Designing a two-helix minibinder against the Mut7-C RNAse domain-containing protein from Aeropyrum

The binder covers a patch of the target that mixes greasy and charged surface. Two exposed tryptophans form its nonpolar center, with basic side chains along one side and acidic ones along the other. The target is the Mut7-C RNAse domain-containing protein from Aeropyrum, and the binder is a minibinder of 63 residues. Nothing here was tested at the bench: the structures and the effects on binding are all model predictions.

Target sequence: MGRRGDKEIGEARFIVDSMLGSLAKWLRLMGYDTLYSRTYSDWQILRIAKSSGRIIVTRDRWLHSKARKMGLKSIYIESLSTEERLAELSAKAGLDLRLEPERSRCPICNGVLEPVDKEAVRDRVPEATYRVVDKFYVCTRCGKVYWEGAHWRNMRKTLEEAIKLSRLRRS

Starting binder sequence: MPIELTREEAIALGFHMLANREMRRKLGLPDMDPESEALMSRLLDYIMALEDGETDADTFTIN

Modelled complex:
């Protein structure tokens, strides 16, 4: 059984332009290894992409054009809304638009998330949350704790809309 | 009449031009003219070739 070998989950790796921080967080939450920093210069983005083979994601036409002239992989994002950007990225990069917590990466630091015993995080989450949530995850890099709450449900709605928009782009 | 820059001068100019472009974008100012963009791109190509060991040229020429 080809568990991960034939799936695109986690295969593509990205480096995202400083103007697209929210999109970088979405890519990480969807399980894609994604470099992003507000302090990355365009030079750093080009150097990292060249050395790592990462796909550049940018709204900057010059950066996109320069990357392409250098033979680097680059996706130019024209859409402004979150849902449209996700749909555009899915269409251009062939990404699955899924949120599965067990495959997500930390939206803050890009670290892998792992499930953790509920009792182990008792003092690290709000008491009301602890009472009603059964599954918690911790970032193996920065230690931040995550769970499926209202925010997670809102993100799923955003992805459902993006999936609809992606289908319209393909028609 | 060509102008020759040392390695250090070319590196400084290239990064100064790139920083200026990045600031213009943040402030919503007009892009630099096409000739300046082309020069910046050539300087960045030279800097990258130096870092990658693909050239040992000691000077960069502006025509």
């Amino acid at each position: 059984m080809g568990r991960r070998g034939d799936k695109e989950i986690g295969e593509a790796r990205f480096i995202v332009d400083s103007m697209l921080g929210s999109l970088a967080k979405w890519l990480r939450l969807m399980g894609y290894d994604t470099l992003y920093s507000r302090t990355y210069s365009d030079w750093q983005i080009l150097r990292i992409a060249k050395s790592s083979g990462r796909i550049i994601v940018t709204r900057d036409r010059w950066l996109h054009s320069k990357a392409r002239k250098m033979g680097l992989k680059s996706i130019y994002i024209e859409s402004l809304s979150t849902e449209e950007r996700l749909a555009e990225l899915s269409a251009k990069a062939g990404l699955d638009l899924r949120l599965e917590p067990e495959r997500s990466r930390c939206p803050i630091c890009n670290g892998v998330l792992e499930p953790v015993d509920k009792e182990a995080v008792r003092d690290r989450v709000p008491e009301a949350t602890y009472r009603v949530v059964d599954k918690f995850y911790v970032c193996t890099r920065c230690g931040k704790v995550y769970w499926e709450g209202a925010h997670w449900r809102n993100m799923r709605k955003t992805l459902e809309e993006a999936i609809k928009l992606s289908r319209l782009r393909r028609s | 009449m060509p102008i020759e820059l040392t390695r250090e001068e070319a590196i400084a100019l290239g990064f100064h031009m790139l920083a200026n472009r990045e600031m213009r974008r943040k402030l919503g100012l007009p892009d630099m003219d096409p000739e300046s963009e082309a020069l910046m791109s050539r300087l960045l190509d030279y800097i990258m070739a130096l870092e990658d060991g693909e050239t040992d040229a000691d000077t960069f020429t502006i025509n």

In the starting model, two binder helices lie on this patch. Binder Phe15, Leu18, Met40, Leu44, Ile47 and Met48 pack around target Trp43 and Trp62. Binder Asp45, Glu51 and Asp52 form salt bridges with target Lys66, Arg47 and Lys50, while binder Arg21 and Arg25 pair with target acids, including Asp60. Each trial below changes the best design so far.

1. The first trial makes the substitution M48L, in the binder's second helix. It is predicted to be deleterious, so the starting design stays the best so far. Met48 packs on target Trp43, Arg47, Lys50 and Met70; Leu48 keeps only Trp43 and Met70. Leucine is probably too short to cover the two basic residues as well. The side chain of binder Ser41 also shifts its hydrogen bond from target Lys66 to Trp62.

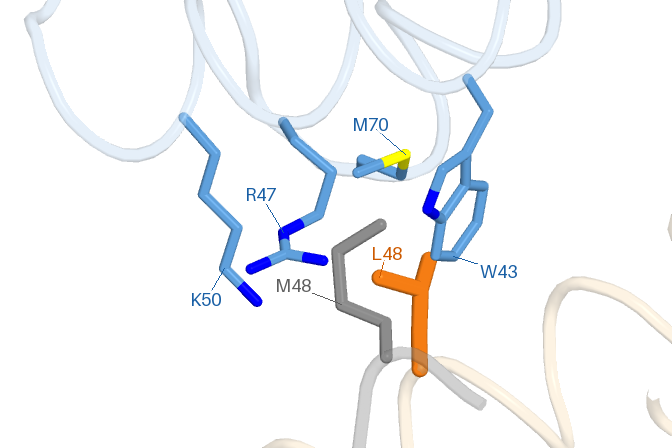
Close-up of M48L, with the old side chain in gray, the new one in orange and target Trp43, Arg47, Lys50 and Met70 in blue. In every panel, a dashed line is a polar contact in that particular model; the text follows the consensus of the predictions, so the two can differ.

2. This trial combines E22Q and R25Q in the first helix with M48Y in the second. Together they are predicted to be strongly deleterious, and none is kept. Binder Glu22 hydrogen-bonds to the backbone of target Asp42, and Arg25 forms salt bridges with target Asp17 and Asp60. The model finds no reliable placement for the variant, so its new contacts can't be read. One likely factor is that glutamine at 25 has no charge to offer the target's acids, but the three effects are not separated.

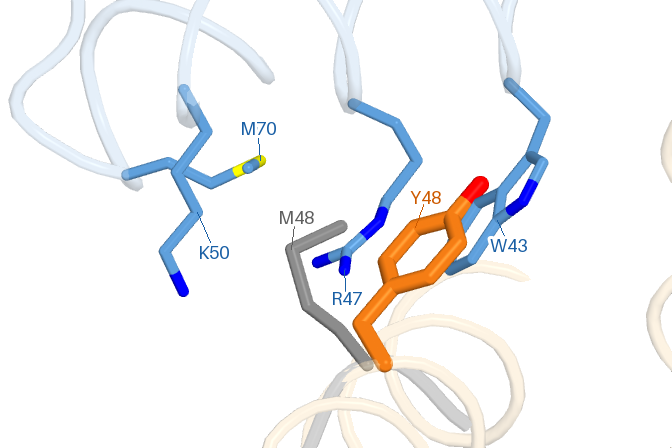
Close-up of M48Y, laid onto the earlier design's pose, with target Trp43, Arg47, Lys50 and Met70.

3. N20S changes a first-helix residue of the binder. It is predicted to be neutral, and the best design so far is left unchanged. Neither Asn20 nor Ser20 holds a steady contact with the target, which fits the small effect. The salt bridge between binder Arg25 and target Asp17 disappears in this model, with no clear penalty.

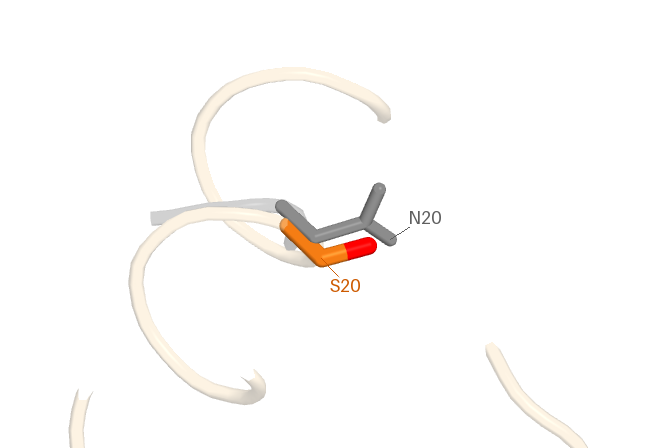
Close-up of N20S, where no target residue is close enough to be drawn.

4. D45N alters the middle of the second helix. This single substitution is predicted to be strongly deleterious, and Asp45 stays. Asp45 forms a salt bridge with target Lys66. Asparagine is nearly the same size but has no charge, so the loss of that attraction is the likely reason. The variant has no trustworthy modelled pose to show what replaces it.

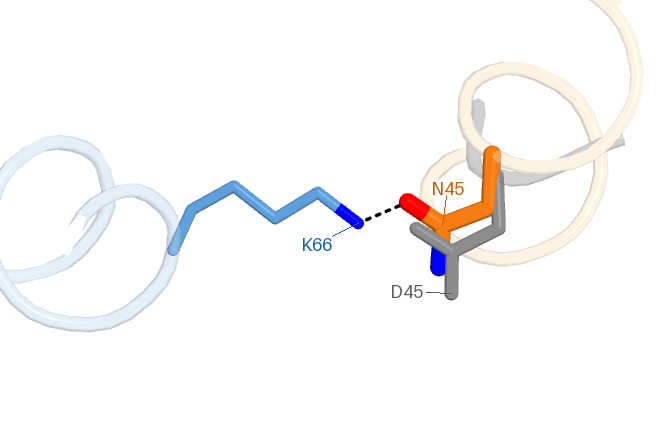
Close-up of D45N, with target Lys66.

5. Three substitutions come together here: R21Y in the first helix, D33S in the loop between the helices and A38E early in the second helix. The set is predicted to be beneficial, and all three are carried forward. Arg21 had salt bridges with target Asp42 and Asp60 and packed on Trp62. Tyr21 gives up the charge pairing, but hydrogen-bonds to Asp60 and still packs on Trp62, perhaps helped by its aromatic ring. Residue 33 has no steady contact before or after, and Glu38 only grazes target Lys69. The trial can't say which change matters most.

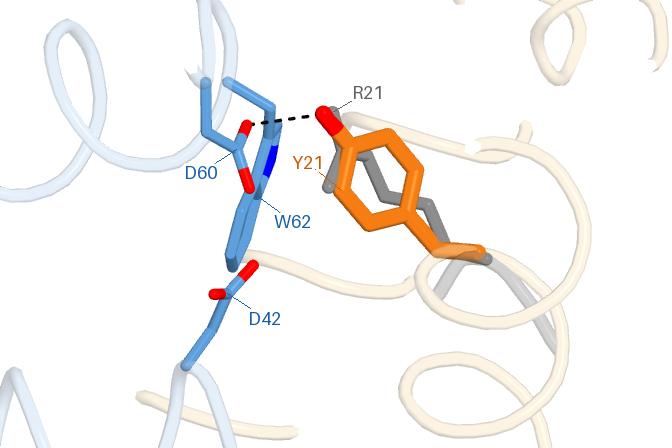
Close-up of R21Y, with target Asp42, Asp60 and Trp62.

6. Next come D31A in the loop between the helices, M40K in the second helix and E54S just beyond it. The combination is predicted to be strongly deleterious, and the best design so far stands. Asp31 forms a salt bridge with target Arg61, Met40 packs on target Trp62, and Glu54 is only marginally in touch with Lys50. No confident arrangement emerges for the variant. Putting a charge in place of nonpolar Met40 may contribute, though the trial does not isolate it.

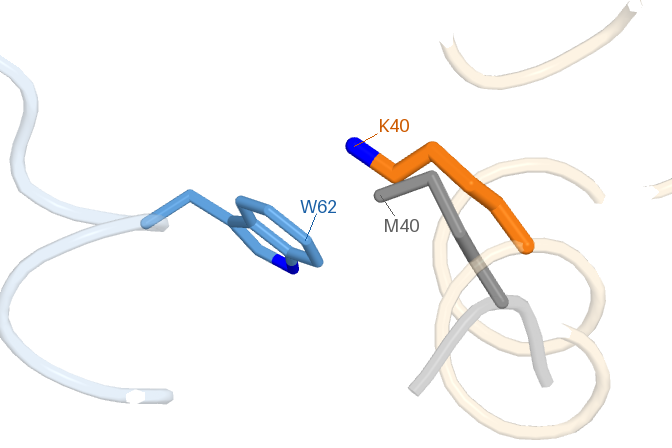
Close-up of M40K, with target Trp62.

7. E37R, D45S and E51M all fall in the second helix. As a group they are predicted to be deleterious, and none is adopted. Arg37 loses Glu37's salt bridge with target Arg61 but still packs on Trp62, and its backbone hydrogen-bonds there. Ser45 keeps only a hydrogen bond to target Lys66, and Met51 packs on Trp43 and Arg47 without a salt bridge. The shared loss of negative charge facing basic residues is a plausible cause, even though binder Glu54 gains a salt bridge with Lys50.

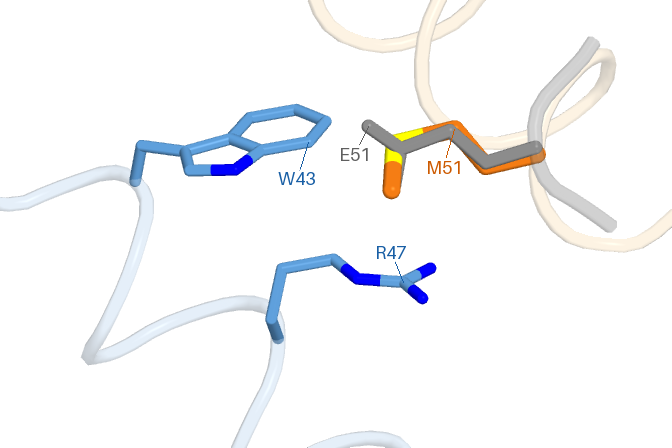
Close-up of E51M, with target Trp43 and Arg47.

8. S41Y places a large aromatic residue in the second helix. It is predicted to be strongly deleterious, so Ser41 remains. Ser41 sits against target Lys66 and hydrogen-bonds to it through both its backbone and its side chain. Tyrosine is much bulkier and probably does not fit in that close space. The model gives no dependable pose for it.

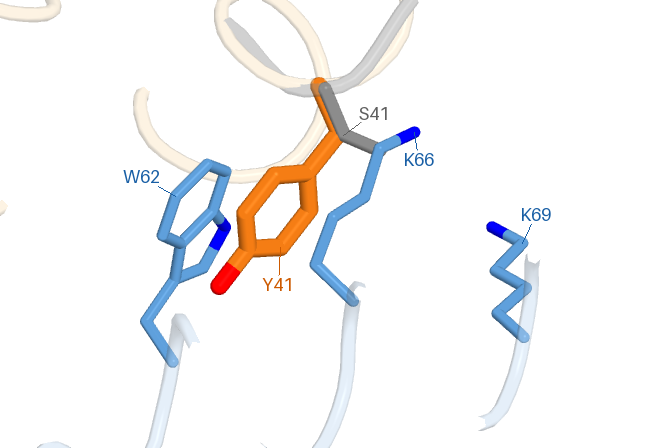
Close-up of S41Y, laid onto the earlier design's pose, with target Trp62, Lys66 and Lys69.

9. E51A trims a side chain near the end of the second helix. The change is predicted to be deleterious and is dropped. Glu51 forms a salt bridge with target Arg47, whereas Ala51 makes only slight contact with it. Because this is a single substitution, the lost charge pairing is a reasonable explanation. Binder Ser41 also trades its side-chain hydrogen bond to Lys66 for one to Trp62.

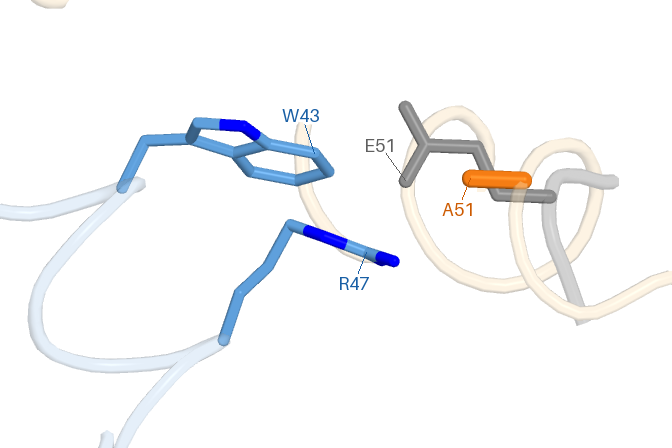
Close-up of E51A, with target Trp43 and Arg47.

10. E22A in the first helix, D31N in the loop and D52E in the second helix are made together. They are predicted to be deleterious, leaving the best design so far in place. Ala22 loses the packing on target Ser41 and Asp42 and the hydrogen bond to the Asp42 backbone. Asn31 no longer pairs with Arg61, and Glu52 keeps its salt bridge with Lys50 but not the one with Arg47. Fewer polar contacts overall may explain the result, without showing which loss counts most.

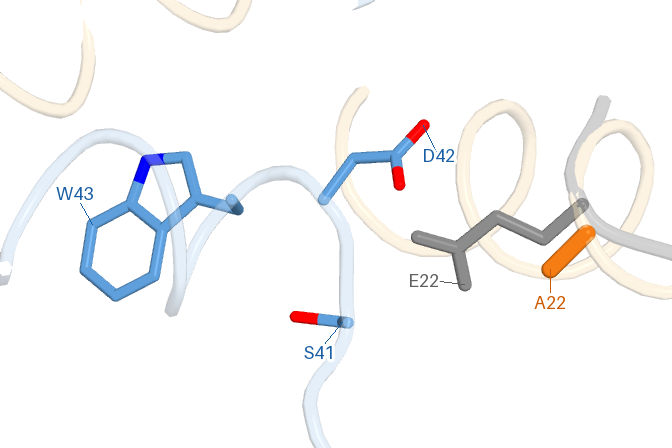
Close-up of E22A, with target Ser41, Asp42 and Trp43.

11. E38Y, E51A and D52E change three positions along the second helix. The set is predicted to be strongly deleterious, and nothing is carried over. Tyr38 finds no steady partner, Ala51 loses the salt bridge with target Arg47, and Glu52 holds only Lys50. With both acids off Arg47, that residue probably loses its charge partners. E51A is deleterious alone, but the shares of the other two remain unknown. New hydrogen bonds from binder Tyr21 and Arg25 to the target backbone do not make up the difference.

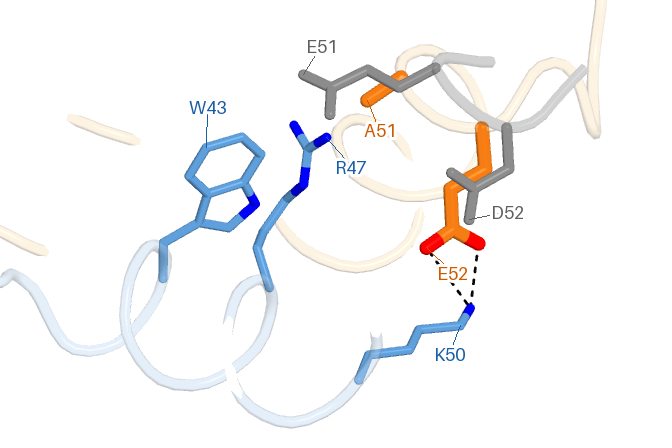
Close-up of D52E and E51A, with target Trp43, Arg47 and Lys50.

12. E37K reverses the charge of a residue at the start of the second helix. It is predicted to be beneficial and joins the best design so far. Glu37 had a salt bridge with target Arg61 and packed on Trp62; Lys37 keeps only the packing. Elsewhere, binder Arg25 gains a salt bridge with target Asp42, which may help. The direct contacts at position 37 do not account for the gain.

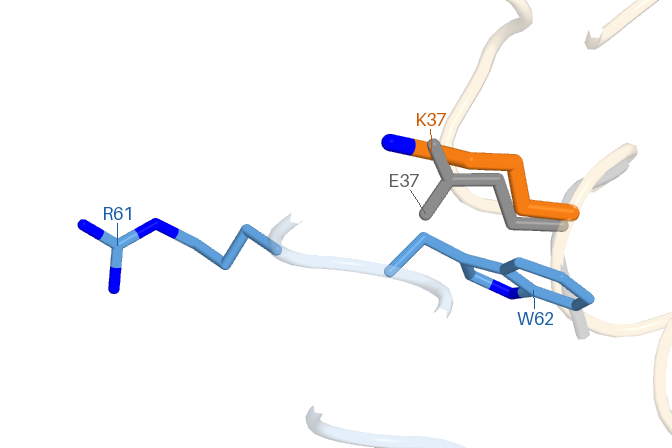
Close-up of E37K, with target Arg61 and Trp62.

13. L18E in the first helix joins D45Q and E51Y in the second. The trio is predicted to be strongly deleterious and is rejected. Leu18 packs on target Trp43 and Trp62, while Asp45 and Glu51 pair with Lys66 and Arg47. The substitutions put a charge in the greasy center and remove two charges from the basic side, a poor match on both counts. No reliable pose is available, and the effects cannot be divided.

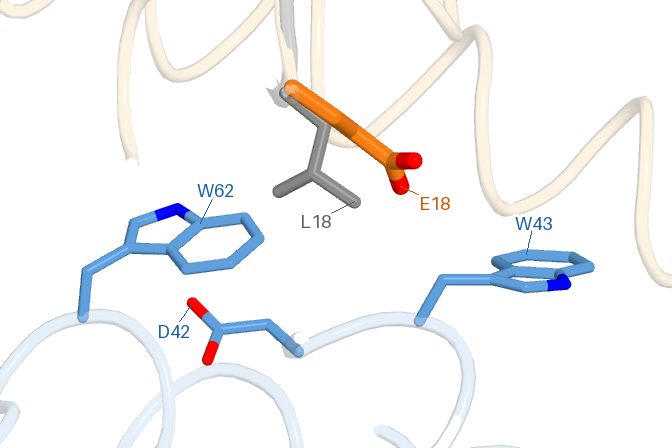
Close-up of L18E, laid onto the earlier design's pose, with target Asp42, Trp43 and Trp62.

14. Here L18H and E22D in the first helix accompany S41E in the second. Together they are predicted to be deleterious, and the best design so far is unchanged. His18 hydrogen-bonds to the backbone of target Asp42 and Trp43 but no longer packs on Trp62. Asp22 loses the backbone hydrogen bond and stays near the like charge of Asp42. Glu41 gains salt bridges with Lys66 and Lys69. Those gains evidently don't offset the losses, perhaps because polar histidine suits the tryptophans less well than leucine.

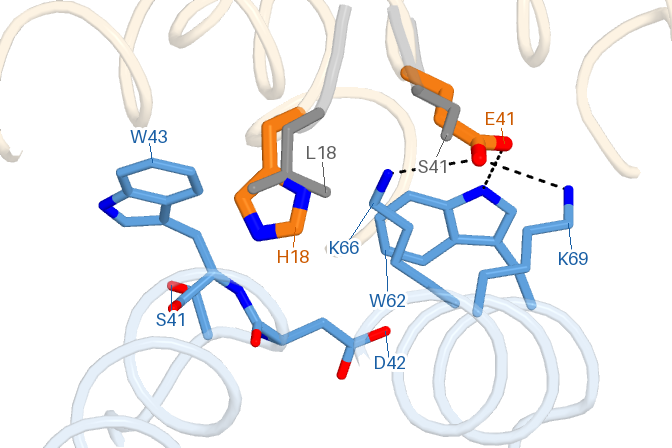
Close-up of L18H and S41E, with target Ser41, Asp42, Trp43, Trp62, Lys66 and Lys69.

15. K26E reverses a charge toward the end of the first helix. It is predicted to be beneficial and is carried forward. Neither Lys26 nor Glu26 has a steady contact with the target, and no other contact changes. The contacts therefore leave this gain unexplained.

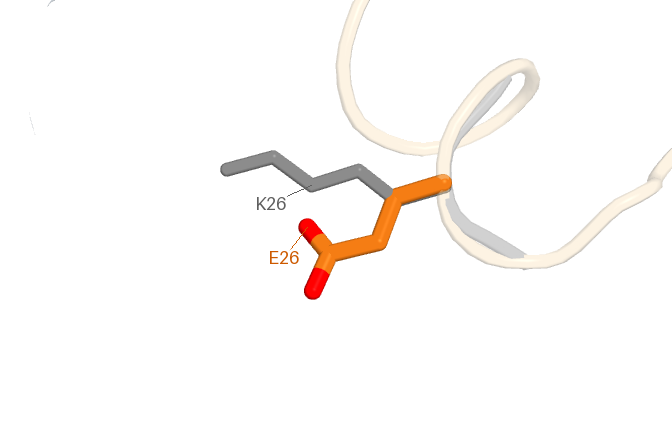
Close-up of K26E, where no target residue is close enough to be drawn.

16. F15L and E22Q in the first helix are tried with D45E in the second. The combination is predicted to be strongly deleterious, and all three original residues stay. Leu15 still packs on target Trp43, Gln22 still hydrogen-bonds to the Asp42 backbone, and Glu45 still forms a salt bridge with Lys66. The visible losses are elsewhere: binder Leu44 leaves Trp62, and Asp52 loses Arg47. These explain only part of so large an effect.

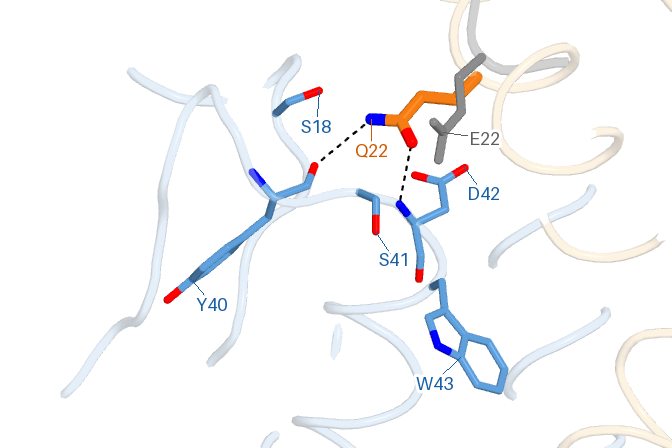
Close-up of E22Q, with target Ser18, Tyr40, Ser41, Asp42 and Trp43.

17. R25Y in the first helix is combined with D45E and D52W in the second. The set is predicted to be strongly deleterious, and the best design so far is kept. Arg25 forms salt bridges with target Asp42 and Asp60, and Asp52 with Arg47 and Lys50. Tyrosine and tryptophan carry no charge to replace those pairings, a likely but unseparated cause. The variant's pose is too uncertain to interpret.

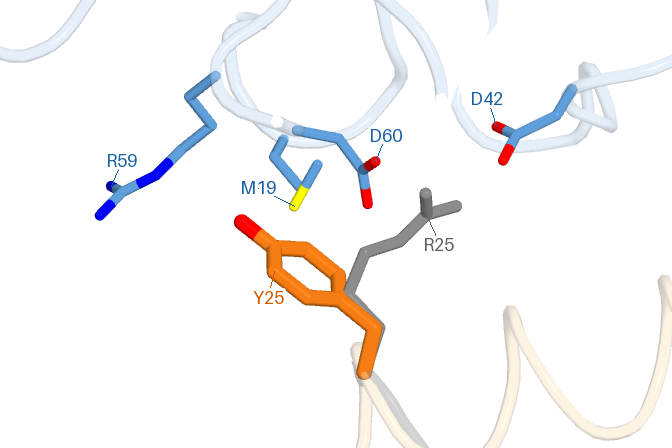
Close-up of R25Y, laid onto the earlier design's pose, with target Met19, Asp42, Arg59 and Asp60.

The overall best design carries R21Y, K26E, D33S, E37K and A38E, and is predicted to bind far better than the starting design.

Final binder sequence: MPIELTREEAIALGFHMLANYEMRRELGLPDMSPESKELMSRLLDYIMALEDGETDADTFTIN

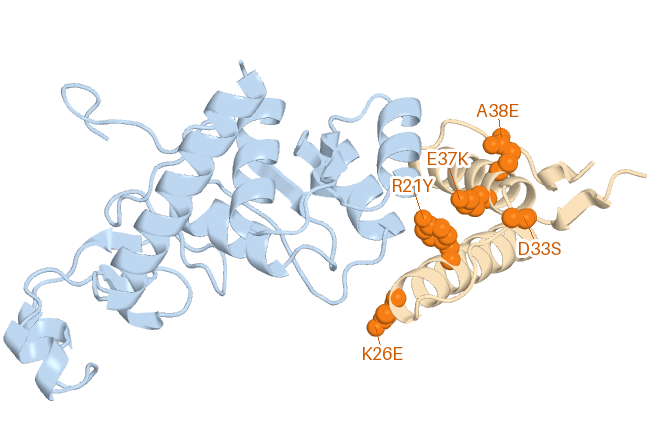
The whole final complex, with the target in pale blue, the binder in pale orange and the side chains that differ from the start as orange spheres.

What this target wants from a binder

The predictions favor a nonpolar center flanked by well-placed charges. Binder positions 15, 18, 40, 44, 47 and 48 surround target Trp43 and Trp62 and carry nonpolar side chains. Met48 has the clearest support, since even leucine is deleterious there; polar or charged replacements at 18 and 40 appear only in losing combinations.

Facing the target's basic residues, the binder does best with acids. Asp45 opposite Lys66 and Glu51 opposite Arg47 are each supported by a single substitution. Asp52, which reaches Arg47 and Lys50, is supported only by combinations, as is keeping aspartate rather than glutamate at 45. On the acidic side, Arg25 suits Asp42 and Asp60, though both of its replacements were tested alongside other changes. Glu22 also looks worth keeping, with the same doubt, despite the like charge nearby.

Position 41 favors a small serine: tyrosine is strongly deleterious alone, and glutamate fares poorly in company. Tyr21 belongs to a beneficial set but is not proven by itself. Lys37 and Glu26 are each beneficial alone, for reasons the contacts do not settle. The main things to avoid are neutralizing the acids at 45 and 51, crowding position 41 and shortening Met48.